# Designing a nanobody against a Cro/C1-type HTH domain

The target is a Cro/C1-type helix-turn-helix (HTH) domain from Eubacteriales, and the binder is a nanobody.

Target sequence: MGYKRNLKGLRVSKGFTQKEIAKLIHMSKVTYVKKENEKSSFTVYEALDLAKILGVSVESIFLGNK

Starting nanobody: QVQLQESGGGSVQAGGSLRLSCVASGSTSNIYTMDWYRQAPGKQRELVAGIGFGGNKKYGDFVKGRFTISRDNAKNTVYLQMDSLKPEDTAVYYCAAIQLLGGPRTREYWGHGTQVTVSS

The predicted pose of the binder on its target:
């Protein structure tokens, strides 16, 4: 099972739109949406930035908290 | 309550190099990005380079590989190595930082700027 439901859930629960989070990581909304939906992958650097922005571990985003 | 202080500006001839530094002080927790912008007289402020906490980098299109941004998170310092400078790089260079306040809330801080002058 991929990460898209978990990432979307975390993003929404923290109060971010896709546009807002994309802006913070210097990414176009289109590119972010593709990566959130697993149509392309995040780089390690992008994943670390995403974890910082969401205030969670990389594991929580990409592997789940269960 | 973050204060940004730039240094390293000055005058050089075309083809020369400068290294800019910016130190953040005060309540520096949760500083996410540290960026360099520039503004020449009569022009809009434009992004030169930005770097996220995890090291993700972005450069303005005009940089074309001539500048390198780096960051020391332990020192709250960002650096801009500028090589192969051209007269069109003459501008005031500003350090900027984005602090995460919780959820999508952010606060933006700016330094006072440092002059870079490139003569032909």
């Amino acid at each position: 099972m991929g990460y898209k439901r978990n990432l979307k859930g975390l993003r929404v629960s923290k109060g971010f739109t896709q546009k807002e989070i994309a802006k913070l990581i210097h990414m176009s909304k289109v590119t972010y949406v593709k990566k959130e939906n697993e149509k392309s992958s995040f780089t390690v650097y992008e994943a670390l930035d995403l974890a910082k922005i969401l205030g969670v571990s990389v594991e929580s985003i990409f592997l789940g908290n269960k | 309550q973050v204060q940004l202080q730039e240094s390293g500006g000055g005058s050089v001839q075309a083809g020369g190099s400068l290294r800019l530094s910016c130190v953040a002080s005060g309540s520096t927790s949760n500083i996410y990005t540290m960026d360099w912008y520039r503004q020449a007289p009569g022009k809009q402020r434009e992004l030169v380079a930005g770097i996220g906490f995890g090291g993700n980098k972005k450069y303005g299109d005009f940089v074309k590989g001539r500048f390198t941004i780096s960051r020391d998170n332990a020192k709250n310092t960002v650096y801009l190595q500028m090589d192969s400078l051209k007269p069109e790089d003459t501008a005031v260079y500003y350090c900027a930082a984005i602090q995460l306040l919780g959820g999508p809330r952010t606060r933006e801080y700016w330094g006072h700027g440092t002059q870079v002058t490139v003569s032909s």

Every structure and every binding outcome below was computed, not measured in a laboratory. Residues are numbered sequentially along each chain shown.

## p.Tyr32Phe/p.Pro104Gly

Identify the impact of p.Tyr32Phe/p.Pro104Gly on the binding strength of the starting nanobody, which serves as the first reference.

Predicted binding strength is essentially unaffected. Position 32 is in CDR1 and position 104 is in CDR3. The first mutation removes a hydroxyl from an aromatic ring; the second swaps a rigid proline for flexible glycine. Neither the reference nor this design gives a reliable modelled complex, so there are no contacts to explain the result. The starting nanobody stays as the reference.

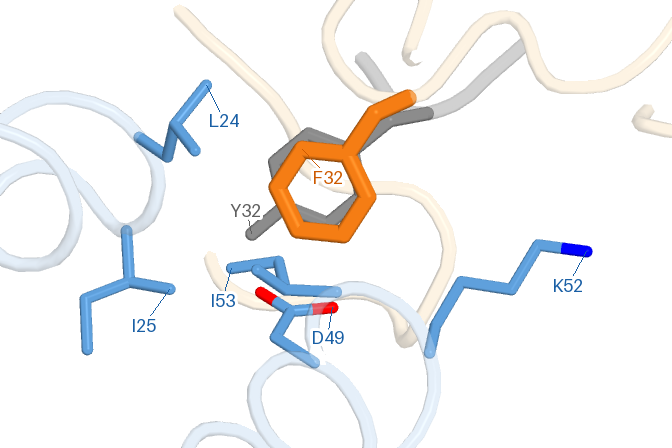
Close-up of p.Tyr32Phe, with the old side chain in gray, the new one in orange and target residues Leu24, Ile25, Asp49, Lys52 and Ile53 in blue. The close-ups each come from a single predicted structure, whose polar contacts are dashed; the text goes by what most predictions agree on, which may be fewer bonds.

## p.Tyr32Phe

I was wondering whether you might tell me if p.Tyr32Phe, made alone in the starting nanobody, makes it a weaker binder of the target.

Not weaker; it is predicted to be stronger. The model now places the binder with enough confidence to read its contacts. Phe32 in CDR1 lies against the target's Leu24, Ile25, Asp49, Lys52 and Ile53. A plausible reason is that a purely nonpolar ring suits the greasy part of this surface, where a tyrosine would have to accommodate its hydroxyl. This design differs from the previous one only at position 104, which suggests that glycine there cancels the benefit of Phe32. Phe32 is carried forward, with Pro104 retained, as the new reference.

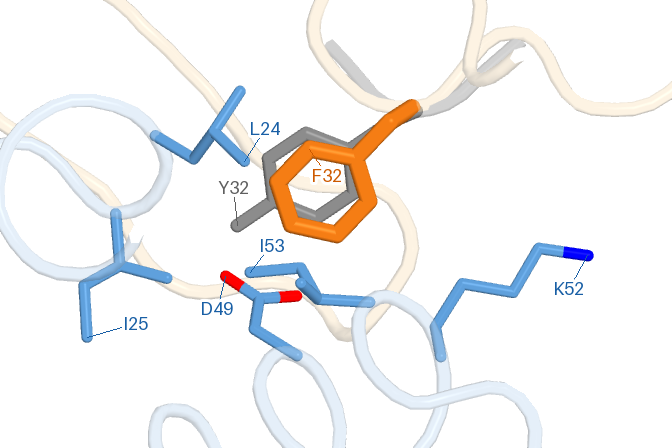
Close-up of p.Tyr32Phe beside target residues Leu24, Ile25, Asp49, Lys52 and Ile53.

## p.Gly52Ser/p.Gly54Ser

Is the p.Gly52Ser/p.Gly54Ser variant a poorer binder of the target than the reference carrying Phe32?

No, it is predicted to be a better binder. Both positions are in CDR2, near the target's Asp49. Gly52 makes only slight contact with that aspartate, whereas Ser52 hydrogen-bonds to it. Gly54 already uses its backbone to hydrogen-bond to Asp49. Ser54 keeps that bond and adds two through its side chain, one to Asp49 and one to the backbone of Tyr45, while also touching Tyr45 and Leu48. The binder's Asn56 loses its contact with Tyr45. The likely benefit is that small hydroxyls supply hydrogen bonds that glycine, lacking a side chain, cannot. The two serines arrive together, so their shares cannot be separated. Both join Phe32 in the new reference.

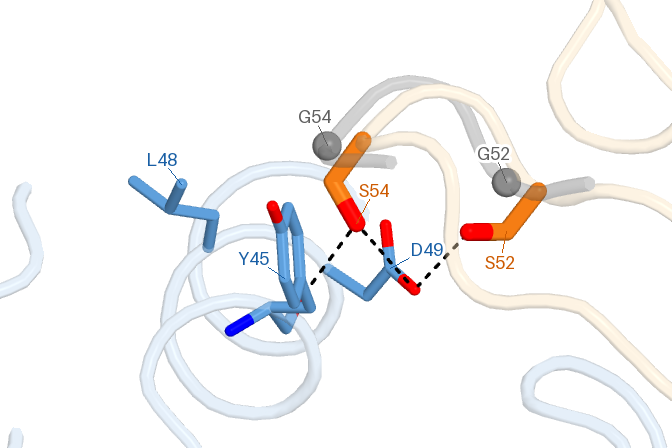
Close-up of p.Gly52Ser/p.Gly54Ser beside target residues Tyr45, Leu48 and Asp49.

## p.Phe32Trp/p.Leu100His

Identify the impact of p.Phe32Trp/p.Leu100His on the binding strength of the reference.

Predicted binding strength decreases sharply. In the reference, Phe32 sits among Leu24, Ile25, Asp49, Lys52 and Ile53, while Leu100 in CDR3 rests against Leu24 and Lys52. With both replaced, the model no longer settles on a reliable complex. Tryptophan is bulkier than phenylalanine, and histidine is more polar than leucine, so either could disturb this region; the pair does not show which matters more. The reference is unchanged.

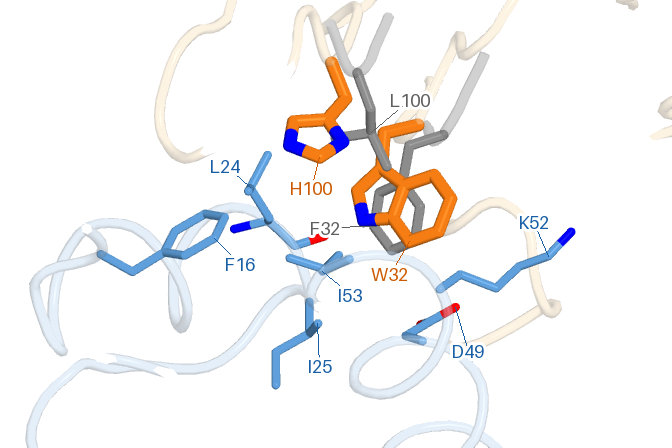
Close-up of p.Phe32Trp/p.Leu100His beside target residues Phe16, Leu24, Ile25, Asp49, Lys52 and Ile53.

## p.Leu100Tyr

I was wondering whether you might tell me if p.Leu100Tyr makes the reference a weaker binder of the target.

Yes, it is predicted to be a much weaker binder. This mutation stands alone, so the drop belongs to position 100. Leu100 covers the target's Leu24 and the side chain of Lys52; with tyrosine there, no dependable placement remains. Tyrosine is larger and carries a polar hydroxyl, and one or both features probably fit poorly where a compact, nonpolar leucine does well. Leu100 stays in the reference.

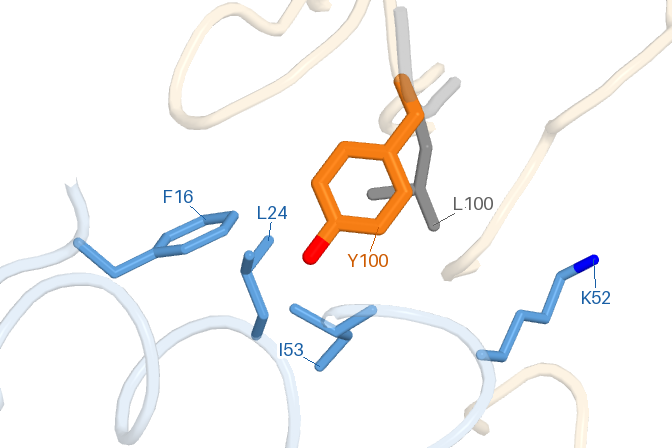
Close-up of p.Leu100Tyr beside target residues Phe16, Leu24, Lys52 and Ile53.

## p.Asp35Ser/p.Gly103Asp

Is the p.Asp35Ser/p.Gly103Asp variant a poorer binder of the target than the reference?

Yes, it is predicted to be a poorer binder. At position 35 in CDR1, aspartate and serine alike make only marginal contact with His26. At position 103 in CDR3, Asp103 forms a salt bridge with Lys14 and lies against Lys14 and Phe16, which Gly103 only grazes. Elsewhere, Thr33 gains contacts with Leu24 and His26, and Ile98 gains one with Leu24, while Ser54 no longer rests against Tyr45. On balance these contacts look richer, so they do not explain the decline. An added salt bridge is evidently no guarantee of a better prediction. The reference keeps Asp35 and Gly103.

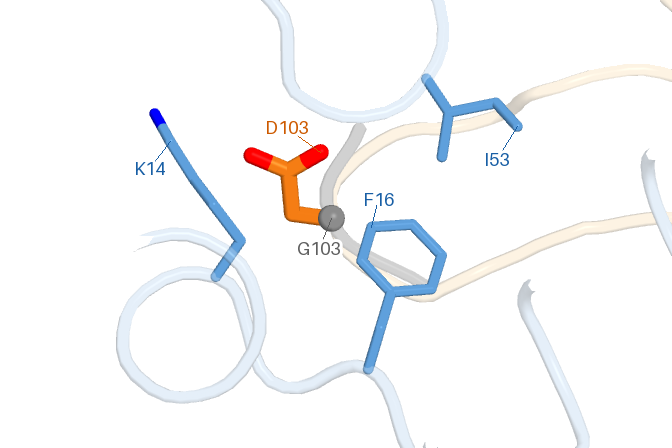
Close-up of p.Gly103Asp beside target residues Lys14, Phe16 and Ile53.

## p.Phe32Tyr

Identify the impact of p.Phe32Tyr on the binding strength of the reference.

Predicted binding strength decreases. This restores the original tyrosine, now alongside Ser52 and Ser54. Tyr32 gains a side-chain hydrogen bond to the backbone of Leu24 and still touches Leu24, Asp49 and Ile53, but it gives up the contacts Phe32 makes with Ile25 and Lys52. The new hydrogen bond apparently does not repay the cost of placing a polar hydroxyl in a largely nonpolar setting. Phe32 remains in the reference.

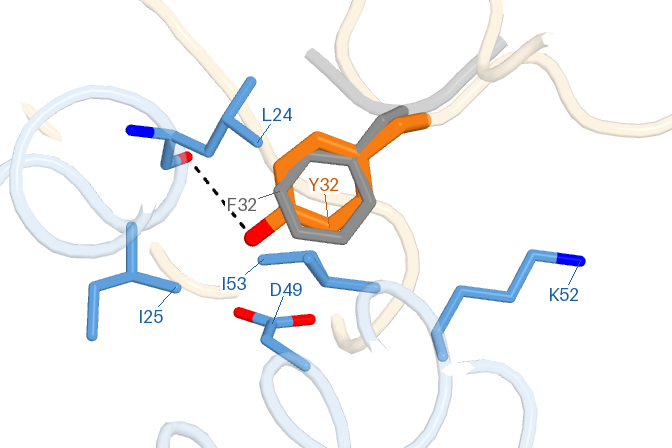
Close-up of p.Phe32Tyr beside target residues Leu24, Ile25, Asp49, Lys52 and Ile53.

## p.Phe32Lys/p.Pro104Trp

I was wondering whether you might tell me if p.Phe32Lys/p.Pro104Trp makes the reference a weaker binder of the target.

Yes, a much weaker binder is predicted. Phe32 fills the nonpolar area around Leu24, Ile25 and Ile53, and Pro104 rests against Gly15 and Phe16. After the double mutation, neither new residue has a reliable modelled position. Lysine's positive charge is a poor match for a greasy surface and also comes near the target's own Lys52, which may contribute. The effect of Trp104 cannot be separated from it. The reference does not change.

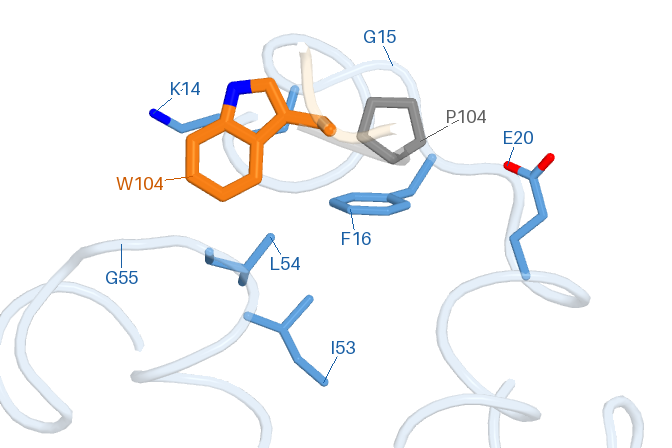
Close-up of p.Pro104Trp beside target residues Lys14, Gly15, Phe16, Glu20, Ile53, Leu54 and Gly55.

## p.Phe32Trp/p.Ser52Arg/p.Ser54Asp

Is the p.Phe32Trp/p.Ser52Arg/p.Ser54Asp variant a poorer binder of the target than the reference?

Yes, it is predicted to be far poorer. The mutations replace the CDR1 phenylalanine and both CDR2 serines that hydrogen-bond to Asp49, and the confident complex disappears. One likely problem is Asp54, which would bring a negative charge towards the negatively charged Asp49. Arg52 has the opposite charge and might have been expected to suit that aspartate, but no reliable contact shows it doing so. The three effects remain entangled, and the reference stands.

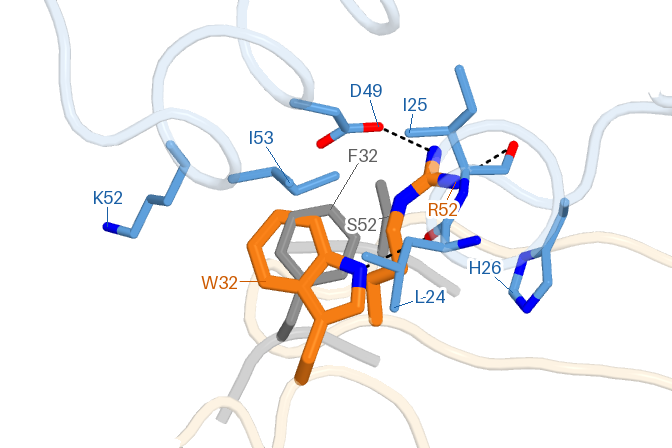
Close-up of p.Phe32Trp/p.Ser52Arg beside target residues Leu24, Ile25, His26, Asp49, Lys52 and Ile53.

## p.Ser52Asp/p.Leu100Thr/p.Gly103Ala

Identify the impact of p.Ser52Asp/p.Leu100Thr/p.Gly103Ala on the binding strength of the reference.

Predicted binding strength falls steeply. Ser52 hydrogen-bonds to Asp49, Leu100 lies against Leu24 and Lys52, and Gly103 only brushes Lys14 and Phe16. None of the replacements has a dependable modelled contact. Asp52 probably repels Asp49, since both carry negative charge, while threonine offers less nonpolar surface than leucine. No single mutation can be assigned the loss. All three original residues stay.

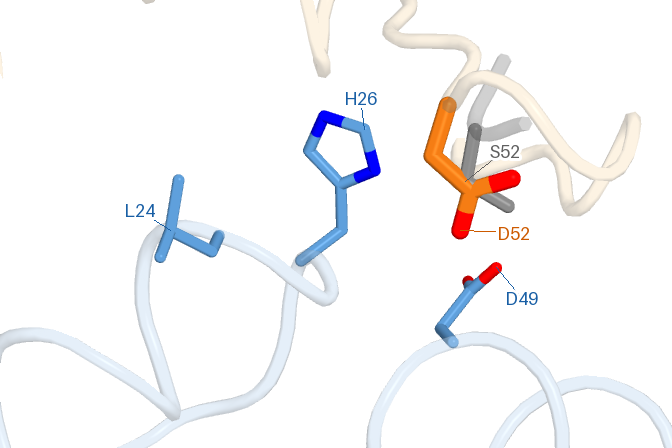
Close-up of p.Ser52Asp beside target residues Leu24, His26 and Asp49.

## p.Ser54Gly/p.Pro104Gly

I was wondering whether you might tell me if p.Ser54Gly/p.Pro104Gly makes the reference a weaker binder of the target.

Yes, a weaker binder is predicted. Gly54 retains the backbone hydrogen bond to Asp49 but loses the serine side chain's bonds to Asp49 and the backbone of Tyr45, along with its contacts with Tyr45 and Leu48. Gly104 pairs backbone to backbone with Lys14, yet no longer covers Gly15 and Phe16. Asn56 gains contacts with Tyr45, and Leu100 gains one with Ile53. The likeliest explanation is that these gains do not make up for two missing side chains, though the pair leaves their relative weight open. Ser54 and Pro104 stay in the reference.

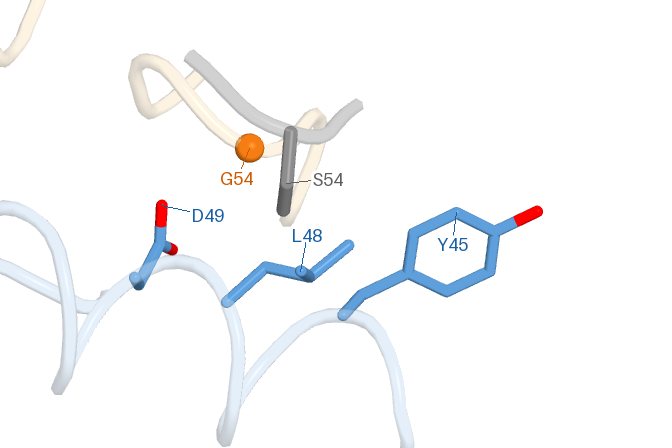
Close-up of p.Ser54Gly beside target residues Tyr45, Leu48 and Asp49.

## p.Phe32Val/p.Leu100Tyr/p.Pro104Ala

Is the p.Phe32Val/p.Leu100Tyr/p.Pro104Ala variant a poorer binder of the target than the reference?

Yes, it is predicted to be a far poorer binder, without a reliable complex. Tyr100 alone already produces a large predicted loss, so its presence could be enough to account for this one. Val32 is also smaller than phenylalanine and lacks its ring, and Ala104 offers less surface than proline to Gly15 and Phe16, but this design cannot reveal what either does alone. The reference is kept.

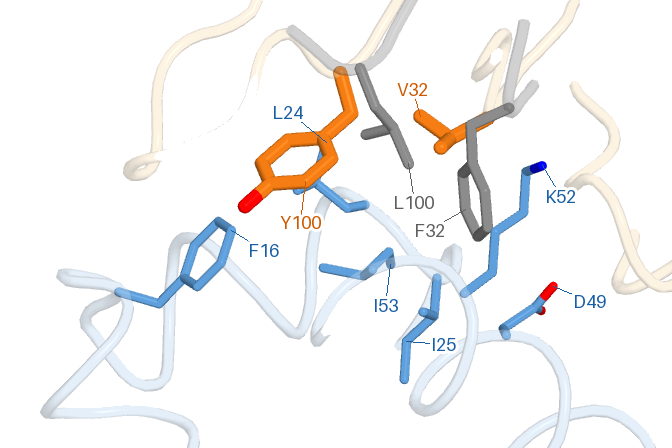
Close-up of p.Phe32Val/p.Leu100Tyr beside target residues Phe16, Leu24, Ile25, Asp49, Lys52 and Ile53.

## p.Pro104Glu

Identify the impact of p.Pro104Glu on the binding strength of the reference.

Predicted binding strength decreases. Glu104 still lies against Gly15 and Phe16 and gains a backbone-to-backbone hydrogen bond with Lys14. Elsewhere, Leu100 loses its contact with Leu24. That loss may contribute, but the contacts alone do not settle why glutamate fares worse. Pro104 remains in the reference.

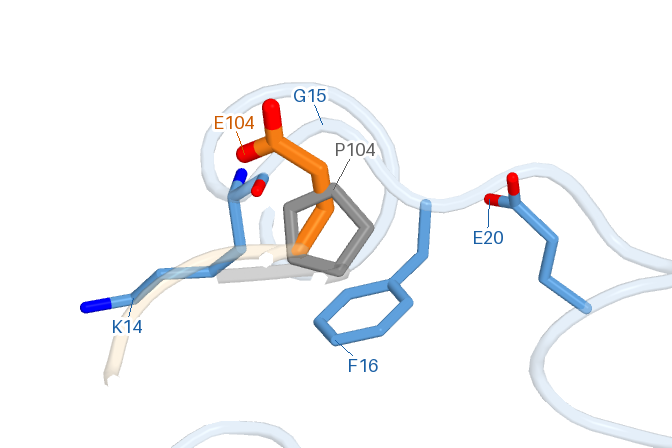
Close-up of p.Pro104Glu beside target residues Lys14, Gly15, Phe16 and Glu20.

## p.Phe32Leu/p.Asp35Leu/p.Leu100Lys

I was wondering whether you might tell me if p.Phe32Leu/p.Asp35Leu/p.Leu100Lys makes the reference a weaker binder of the target.

Yes, a much weaker binder is predicted, and the modelled complex is no longer reliable. Leu32 is nonpolar but lacks the aromatic ring, Leu35 removes a charge near His26, and Lys100 puts a positive charge where Leu100 touches Lys52. Repulsion between those two lysines is a reasonable suspicion, although the three mutations cannot be disentangled. None is carried forward.

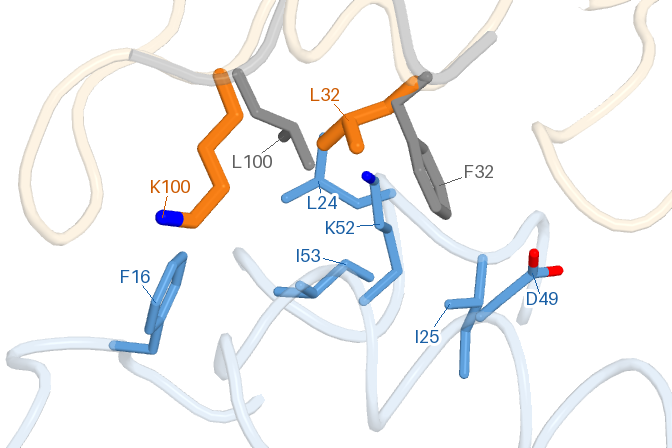
Close-up of p.Phe32Leu/p.Leu100Lys beside target residues Phe16, Leu24, Ile25, Asp49, Lys52 and Ile53.

## p.Phe53Trp/p.Ile98Val/p.Pro104Asn

Is the p.Phe53Trp/p.Ile98Val/p.Pro104Asn variant a poorer binder of the target than the reference?

No, it is predicted to be a better binder. In CDR2, Phe53 rests against Lys52; Trp53 does so too and also reaches Leu48. In CDR3, Asn104 keeps the contacts with Gly15 and Phe16, adds a side-chain hydrogen bond to the backbone of Gly15, and pairs backbone to backbone with Lys14. Val98, like Ile98, makes only faint contact with Leu24, while Leu100 gains a contact with Ile53. The improvement plausibly reflects the larger aromatic surface and the polar, uncharged asparagine, but the individual shares are unknown. All three mutations enter the new reference, alongside Phe32, Ser52 and Ser54.

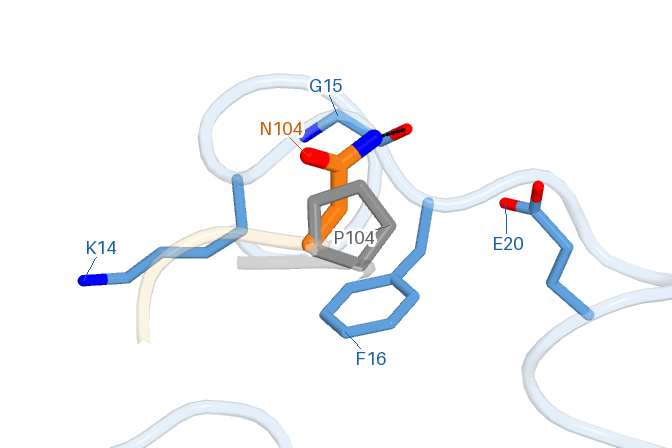
Close-up of p.Pro104Asn beside target residues Lys14, Gly15, Phe16 and Glu20.

## p.Asn56Ala

Identify the impact of p.Asn56Ala on the binding strength of the updated reference.

Predicted binding strength increases. Asn56, in CDR2, hydrogen-bonds through its side chain to the backbone of Ile25. Ala56 gives up that bond and instead rests against Tyr45, while Leu100 loses its contact with Ile53. Because the mutation is made alone, the gain belongs to it. A small nonpolar side chain may simply suit the neighbouring tyrosine ring better, though the contact changes do not fully explain the improvement. Ala56 is carried forward.

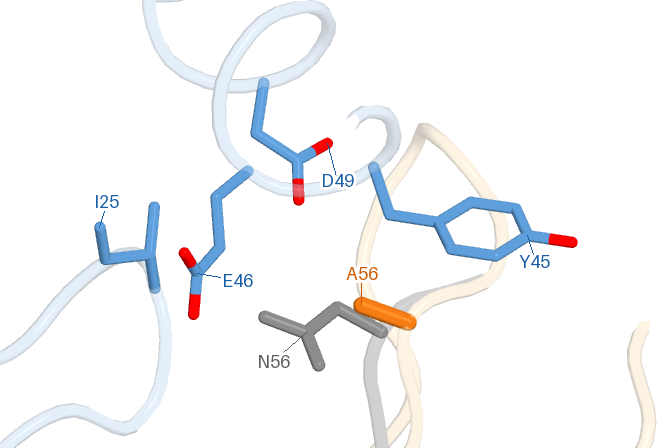
Close-up of p.Asn56Ala beside target residues Ile25, Tyr45, Glu46 and Asp49.

## The best design and what this target wants

The last design is the best overall, combining Phe32, Ser52, Trp53, Ser54, Ala56, Val98 and Asn104. It is predicted to bind far better than the starting nanobody, although confidence in its modelled interface is only moderate.

Final nanobody: QVQLQESGGGSVQAGGSLRLSCVASGSTSNIFTMDWYRQAPGKQRELVAGISWSGAKKYGDFVKGRFTISRDNAKNTVYLQMDSLKPEDTAVYYCAAVQLLGGNRTREYWGHGTQVTVSS

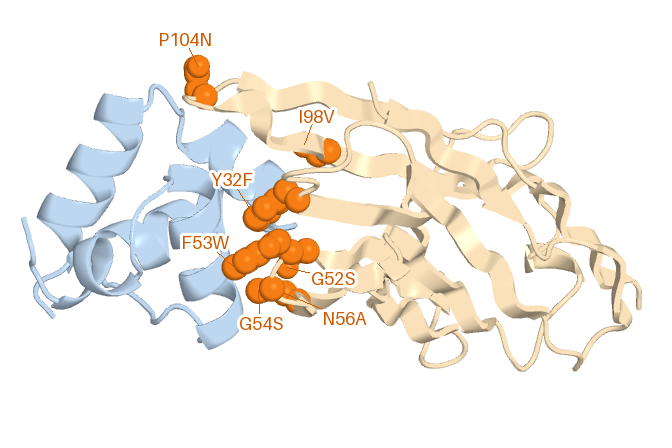
The whole final complex, with the target in pale blue, the binder in pale orange and the side chains that differ from the start as orange spheres.

The predictions favor a nonpolar centre surrounded by carefully placed polar contacts. At position 32, they favor phenylalanine, which meets Leu24, Ile25 and Ile53. Tyrosine is worse when tested alone; tryptophan, lysine, valine and leucine appear only in combinations that fare far worse, so their individual effects are uncertain. At position 100, keep leucine: tyrosine alone is highly damaging, and histidine, threonine and lysine all occur in losing combinations.

In CDR2, small hydroxyl side chains at 52 and 54 suit Asp49, with Ser54 also reaching the backbone of Tyr45. Aspartate at either position is best avoided, since it risks charge repulsion, though it was never tested alone. A broad aromatic at 53 and a small nonpolar residue at 56 complete this side; the support for Ala56 is direct, while that for Trp53 comes from a combination.

At position 104, asparagine looks promising beside Lys14, Gly15 and Phe16, again within a combination. Glutamate alone is worse, and glycine brings no gain in either pairing tested. Asp35 is worth keeping for now: it hydrogen-bonds to His26 in the final model, and both designs that replace it do worse, each with other changes present.

The broader lesson is to judge a contact by its surroundings. Tyr32 and Asp103 each come with an added polar interaction, yet the designs containing them are predicted to bind less well.